Mutating a nanobody against glycine cleavage system H protein

The target was the glycine cleavage system H protein from Tepidiphilus.

Target sequence: MNPTPHDRFYLPTHQWLRREDGGAFTLGITDHAQRELGDIVYVQLPEPGQHLEAGDVLAVVESVKVASEILCPFPATVVAVNEEARERPERLNEAPYEVWLVQLLPDDGASMPALLDARSYDELLCA

Starting nanobody, numbered sequentially along the chain: QVQLQESGGGLVQAGGSLRLSCAASGQTLSDYTVGWFRQAPGKEREFVALINAKSHSTYYADSVQGRFTISRDNAETTVYLQMNSLKPEDTAVYYCAAHDPGRRRRSGNSDYWGQGTQVTVSS

Co-folded model of the target and the binder:
Amino acid sequence: MNPTPHDRFYLPTHQWLRREDGGAFTLGITDHAQRELGDIVYVQLPEPGQHLEAGDVLAVVESVKVASEILCPFPATVVAVNEEARERPERLNEAPYEVWLVQLLPDDGASMPALLDARSYDELLCA
Amino acid sequence: QVQLQESGGGLVQAGGSLRLSCAASGQTLSDYTVGWFRQAPGKEREFVALINAKSHSTYYADSVQGRFTISRDNAETTVYLQMNSLKPEDTAVYYCAAHDPGRRRRSGNSDYWGQGTQVTVSS
């Protein structure tokens, strides 16, 4: 079990978002998400430069049990993707808080979803 | 429909400078967030710099921070990438891309790309 980091925000859909200098967010899946998925065997990522609306599929994470679509949380431009996650998908099971998926730069004036801190996310998991 | 054209690429010695331009045929880029991306042979395309439509705030990849500057001309018809202190690892095809942040994507494409301009930095 990997403890929930306090340096980032969380979504009820089990992604984490860490704000970077310059306004971009790094996005990954939580330890809860990787445990629910089981052994991850495939990750599909977008292209740098691609623009996504809120609710667009930004990634697909496939396990031996199920495929999970990761939805873009706000209108954004993809500024980076993590090739380690694509090349070694099992790293998401091993280190979900180290192995990120994408970096997103939100559009100017983008409506941000409600973001949970680590404590609020842990409370959601216990409900 | 936005048609983008890059210009200003070429051959330059390490330590030199180049200025790339990105313009749209017959219109301004004032409503568009514009980014520069690059791709070297055998490598994945990578982000270089971006300038937002409204705020004009800028964002740079770590590898170019302090050396490259993205800007708009006063009429906002052209977006520039000023590239200083060029290194051989900056050699790539450079693309500009534009997106209208106020436009919902229903039945139209809001992402536009140029055809690219070659930058070659010799050692």

All structures and binding effects described here were predicted by computation, and none was tested in an experiment.

The first mutant, S55K in CDR2, was predicted to be harmful. The serine had hydrogen-bonded to target D108 through both its backbone and its hydroxyl, and with lysine the nanobody could not be placed reliably. A small hydrogen-bonding group apparently suited this aspartate better than a long, positively charged one. The starting sequence remained the working design.

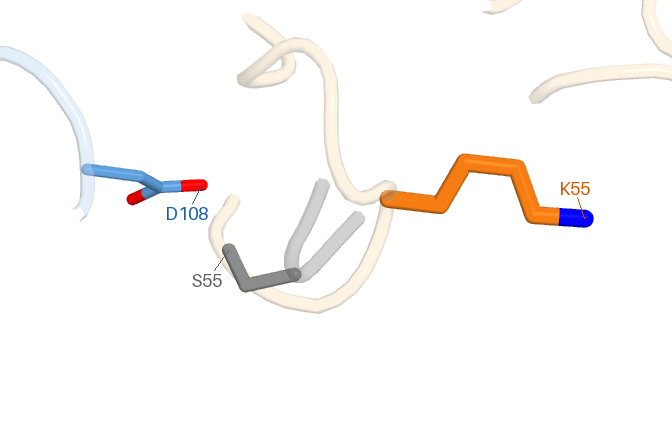
S55K beside target D108, with the old side chain in gray, the new one in orange and the target's residues in blue. These views use one predicted model apiece and draw its polar contacts as dashes; some don't hold up in repeat predictions, and the text doesn't count them.

N52Q, also in CDR2, gave a predicted gain and entered the working design. Asparagine had rested against target D108. Glutamine kept that contact and added a hydrogen bond to the backbone of target P106, probably because its extra methylene let the amide reach farther.

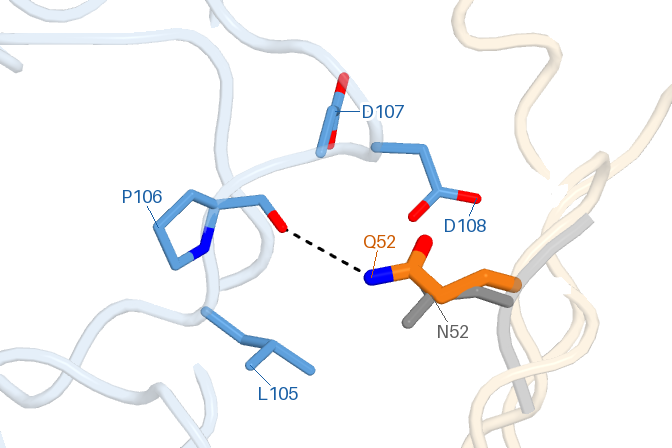
N52Q with target L105, P106, D107 and D108.

P101Q in CDR3 was predicted to be harmless but brought no gain. Proline had lain against target D107, which glutamine only grazed. The looser contact seemed to matter little, and P101 was kept.

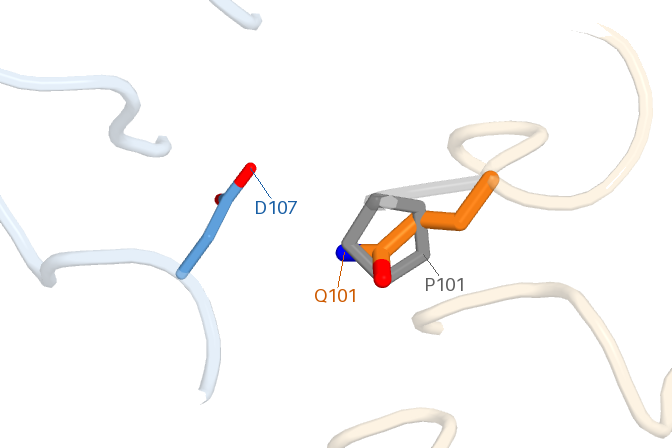
P101Q beside target D107.

L50F/Y59F/S110P, spanning CDR2 and CDR3, produced a large predicted loss and was dropped. Binder L50 had sat against target T77 and L105, binder Y59 had met target G22 and L105, and binder S110 had just brushed target H51. The mutant had no dependable binding geometry. Extra bulk at 50, the missing hydroxyl at 59 or a constrained backbone at 110 could each have contributed.

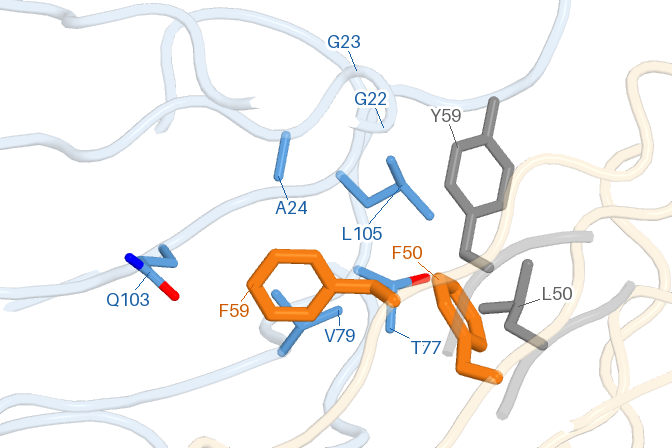
Y59F and L50F among target residues including G22, T77, V79 and L105.

D111N in CDR3 was predicted to be helpful and was carried forward. Aspartate had leaned on target H51 and hydrogen-bonded to its backbone, whereas asparagine bonded to the backbone of target G49. The amide is similar in size but can donate a hydrogen bond, and removing a negative charge may also have suited this acidic surface.

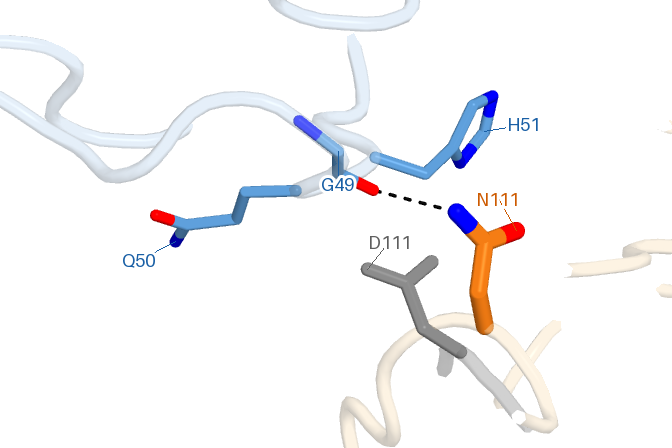
D111N with target G49, Q50 and H51.

Q52I/K54N/H99Y/N111Y was predicted to be very harmful and was discarded. In CDR2, Q52 had hydrogen-bonded to the backbone of target P106, and the K54 backbone to target D108. In CDR3, H99 had bonded to target H51, and N111 to the backbone of target G49. No reliable complex emerged for the mutant, and with these polar residues replaced together, the loss could not be assigned to any one.

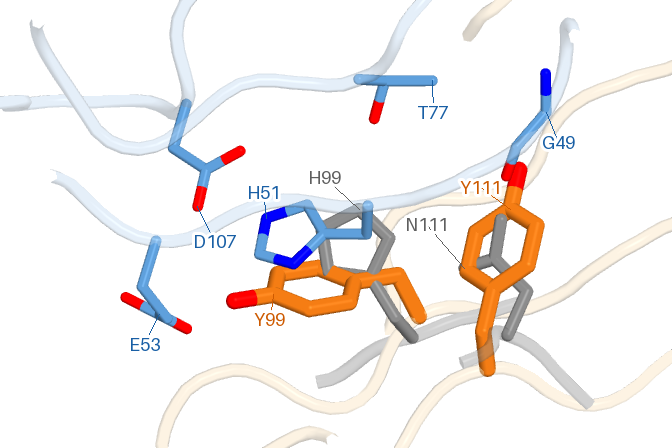
H99Y and N111Y laid onto the earlier design's pose, near target G49, H51 and D107.

The CDR3 mutant R104P/R106P/S107G/S110N brought a predicted gain and became the working design. None of the original residues had held a steady contact. Now binder P104 rested on target E53, binder P106 skimmed target E53 and D56, and binder N110 hydrogen-bonded to target H51 and E53. The backbones of binder G107 and G108 bonded to target D56, and framework R45 gained a salt bridge to target E47. The prolines and glycine may have reshaped the loop to lie along the target, although no mutation was tested alone.

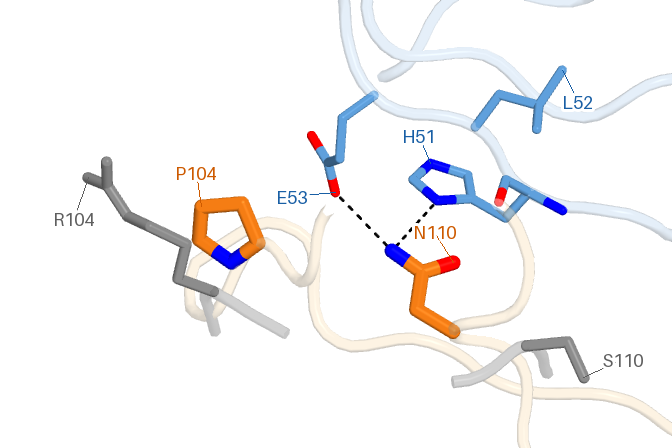
S110N and R104P with target H51, L52 and E53.

N110M caused a large predicted loss, so asparagine stayed. Methionine could not reproduce the hydrogen bonds to target H51 and E53 and found no lasting contact of its own. The bonds from binder H99 to target D107 and from the binder G108 backbone to target D56 also disappeared, suggesting a wider disturbance of this version of CDR3.

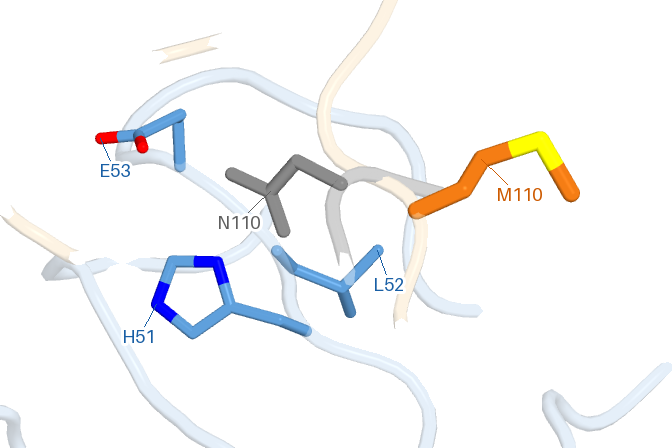
N110M with target H51, L52 and E53.

G107P/N109H/N110L was predicted to be helpful, and all three mutations were adopted. Binder positions 107 and 108 lost their backbone bonds to target D56, which the new proline only grazed. Binder N109 had lightly touched target H51 and binder N110 had bonded to target H51 and E53, but neither replacement engaged the target steadily. Instead, binder R105 gained hydrogen bonds to the side chain and backbone of target H51, and binder H99 settled against target D107. The asparagine at 110 was thus dispensable in this loop, perhaps because R105 took over its role.

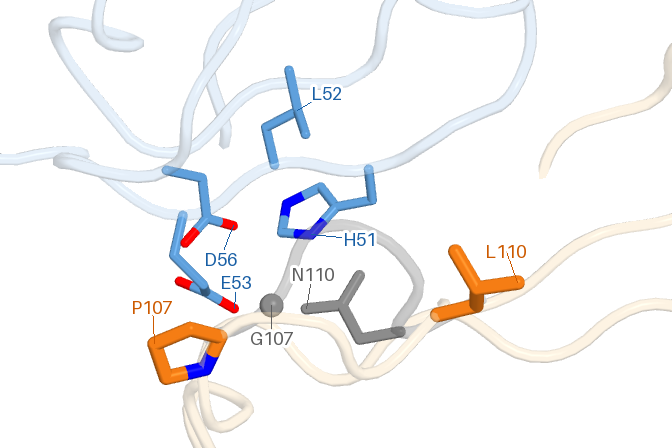
N110L and G107P with target H51, L52, E53 and D56.

A large predicted loss followed from P107V, which was not kept. The proline had made only a glancing contact with target D56, yet with valine the nanobody's position became uncertain. That contact did not explain the result. Serine, glycine and proline had all been accommodated here, so the loop may have needed a turn that a branched valine disfavored.

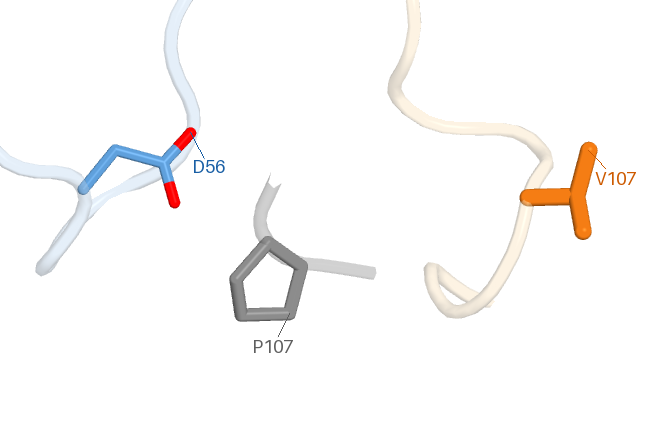
P107V laid onto the earlier design's pose, beside target D56.

L50P/K54S/Y59N/P104A was predicted to be strongly harmful and was set aside. Binder L50 and Y59 had covered target L105 and its neighbors, binder P104 had lain on target E53, and binder K54 had scarcely reached target D108. The mutant gave no trustworthy complex. Smaller side chains may have stripped away useful packing, and proline at 50 may have distorted a strand, but these effects were not separated.

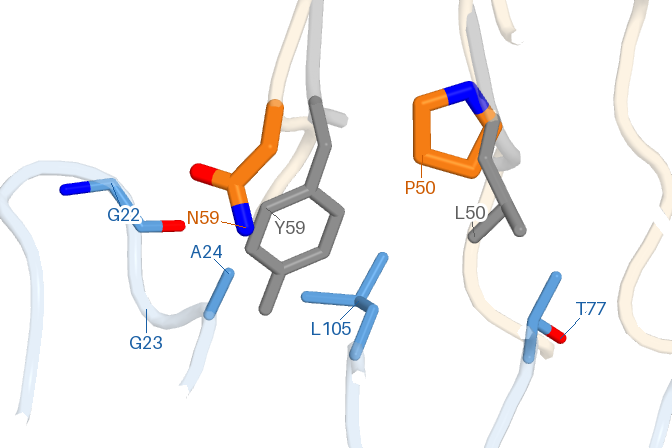
Y59N and L50P laid onto the earlier design's pose, near target G22, T77 and L105.

N111L gave a large predicted loss and was rejected. In the working design, the asparagine lay against target H51 and hydrogen-bonded to the backbones of target G49 and H51. With leucine, no binding mode was well defined. Leucine is roughly the same size but has a nonpolar side chain, which pointed to the amide as the useful feature.

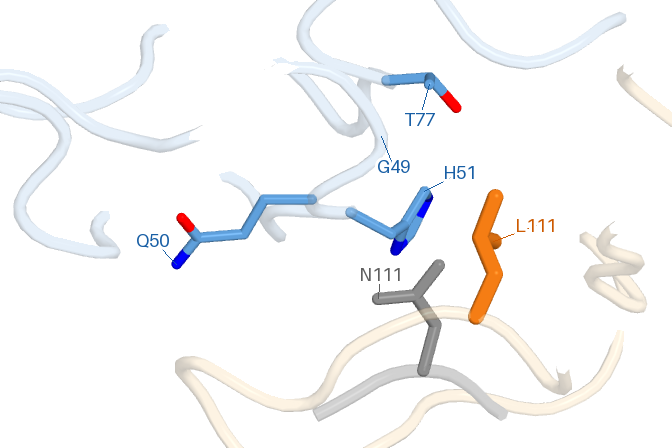
N111L with target G49, Q50, H51 and T77.

L50I in CDR2 was predicted to be harmless, with no clear change either way. Isoleucine met target T77 and L105 as leucine had, and binder Y59 picked up contacts with target A24 and V79 without evident benefit. Either aliphatic side chain seemed to fit, and the working design kept leucine.

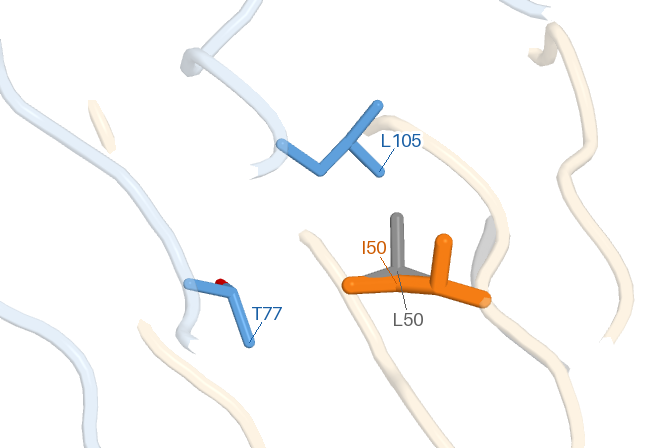
L50I with target T77 and L105.

For L50F/Y59R/R105Y/N111T, the predicted loss was large, and the working design was unchanged. Binder R105 had hydrogen-bonded to target H51 and formed a salt bridge with target E53, which uncharged tyrosine could not reproduce. The other mutations altered the residues covering target L105 and removed the amide facing the target G49 and H51 backbone. The mutant could not be placed with confidence, and any of these changes might have been responsible.

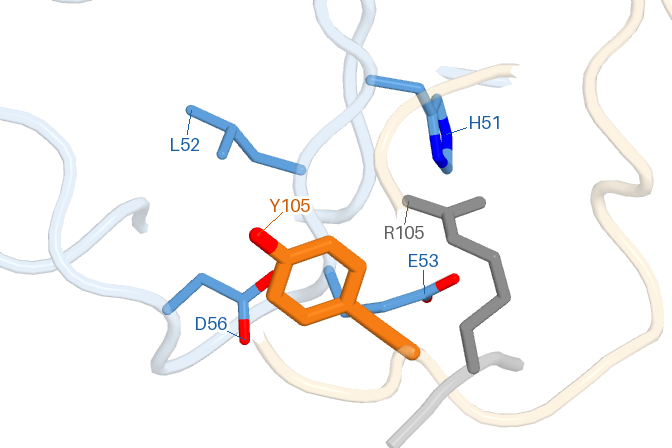
R105Y laid onto the earlier design's pose, with target H51, L52, E53 and D56.

N111S was predicted to be very harmful, and asparagine was retained. Serine preserved the hydrogen bond to the target G49 backbone but lost hold of target H51. Although binder L110 now touched target Q50, binder R45 lost its salt bridge to target E47, and binder H99 and P101 no longer pressed against target D107. Polarity alone was apparently insufficient, and serine was probably too short to bridge target G49 and H51.

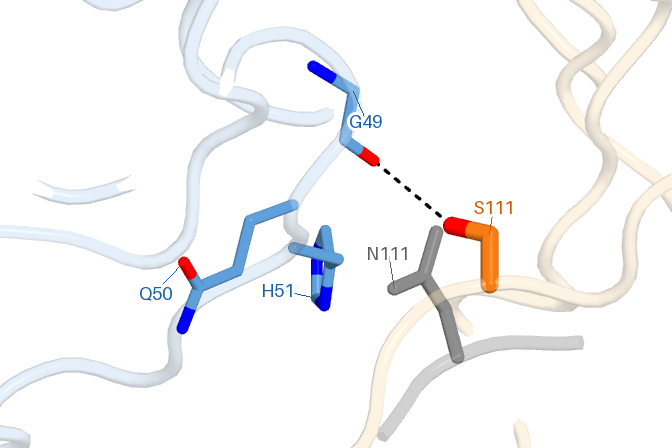
N111S with target G49, Q50 and H51.

S55G in CDR2 led to a large predicted loss and was dropped. Glycine removed the hydroxyl that had bonded to target D108, and the model no longer settled on a reliable complex. Added backbone flexibility may have contributed, but the earlier loss with lysine also suggested a need for the serine side chain.

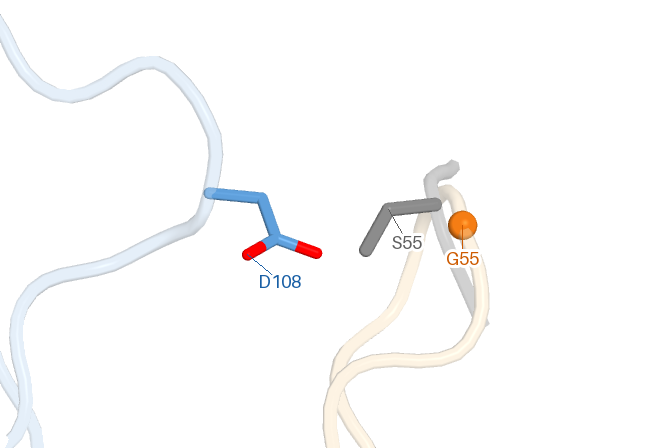
S55G beside target D108.

H99D in CDR3 was predicted to be strongly harmful and was not adopted. The histidine had lain against target H51 and D107 and hydrogen-bonded to both. Aspartate left the nanobody without a credible placement, plausibly because it removed the ring and brought a negative charge near target D107.

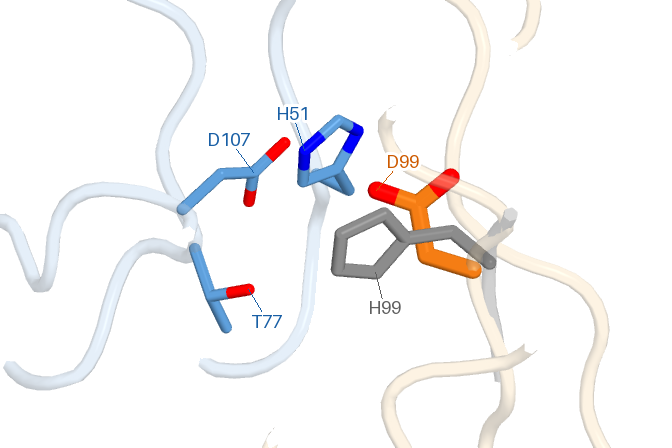
H99D laid onto the earlier design's pose, with target H51, T77 and D107.

The best design overall carried N52Q/R104P/R106P/S107P/N109H/S110L/D111N. It showed a large predicted gain over the starting nanobody, and its interface was modeled with confidence.

Final sequence: QVQLQESGGGLVQAGGSLRLSCAASGQTLSDYTVGWFRQAPGKEREFVALIQAKSHSTYYADSVQGRFTISRDNAETTVYLQMNSLKPEDTAVYYCAAHDPGRPRPPGHLNYWGQGTQVTVSS

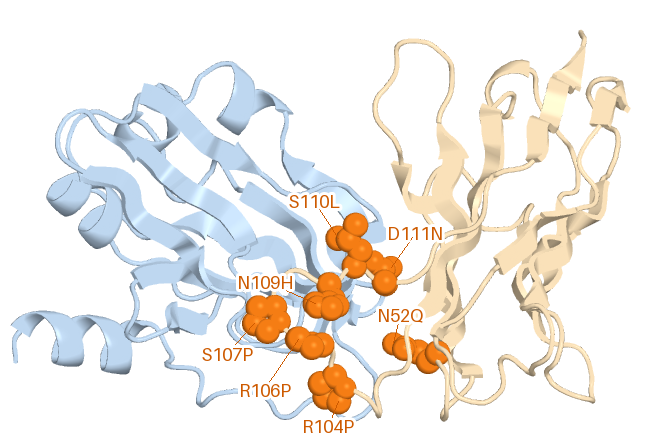
The whole final complex, with the target in pale blue, the binder in pale orange and the side chains that differ from the start as orange spheres.

Against this target, the predictions favored well-placed hydrogen bonds to an acidic surface and its exposed backbone. Single mutants gave the clearest evidence: glutamine at binder 52 to reach the target P106 backbone, serine at 55 for target D108, histidine at 99 between target H51 and D107, and asparagine at 111 for the backbone of target G49 and H51. They also favored a proline-rich CDR3 presenting R105 to target H51 and E53, although that evidence came mostly from combined mutations.

Around these bonds, the favored designs had an aliphatic residue at binder 50, either leucine or isoleucine, against target T77 and L105, with binder Y59 alongside. Framework F37, F47 and W113 supplied aromatic contacts across target P48, G49 and V79, while framework E44 and R45 paired with target R86 and E47, respectively. Those framework positions were never varied.

The predictions disfavored lysine or glycine at binder 55, aspartate at 99, a shorter or nonpolar side chain at 111, and valine in place of proline at 107. Position 110 depended on its neighbors: methionine alone was a large predicted loss, whereas leucine was accepted together with changes at 107 and 109. In CDR3, even residues that hardly touched the target were best judged as part of the whole loop.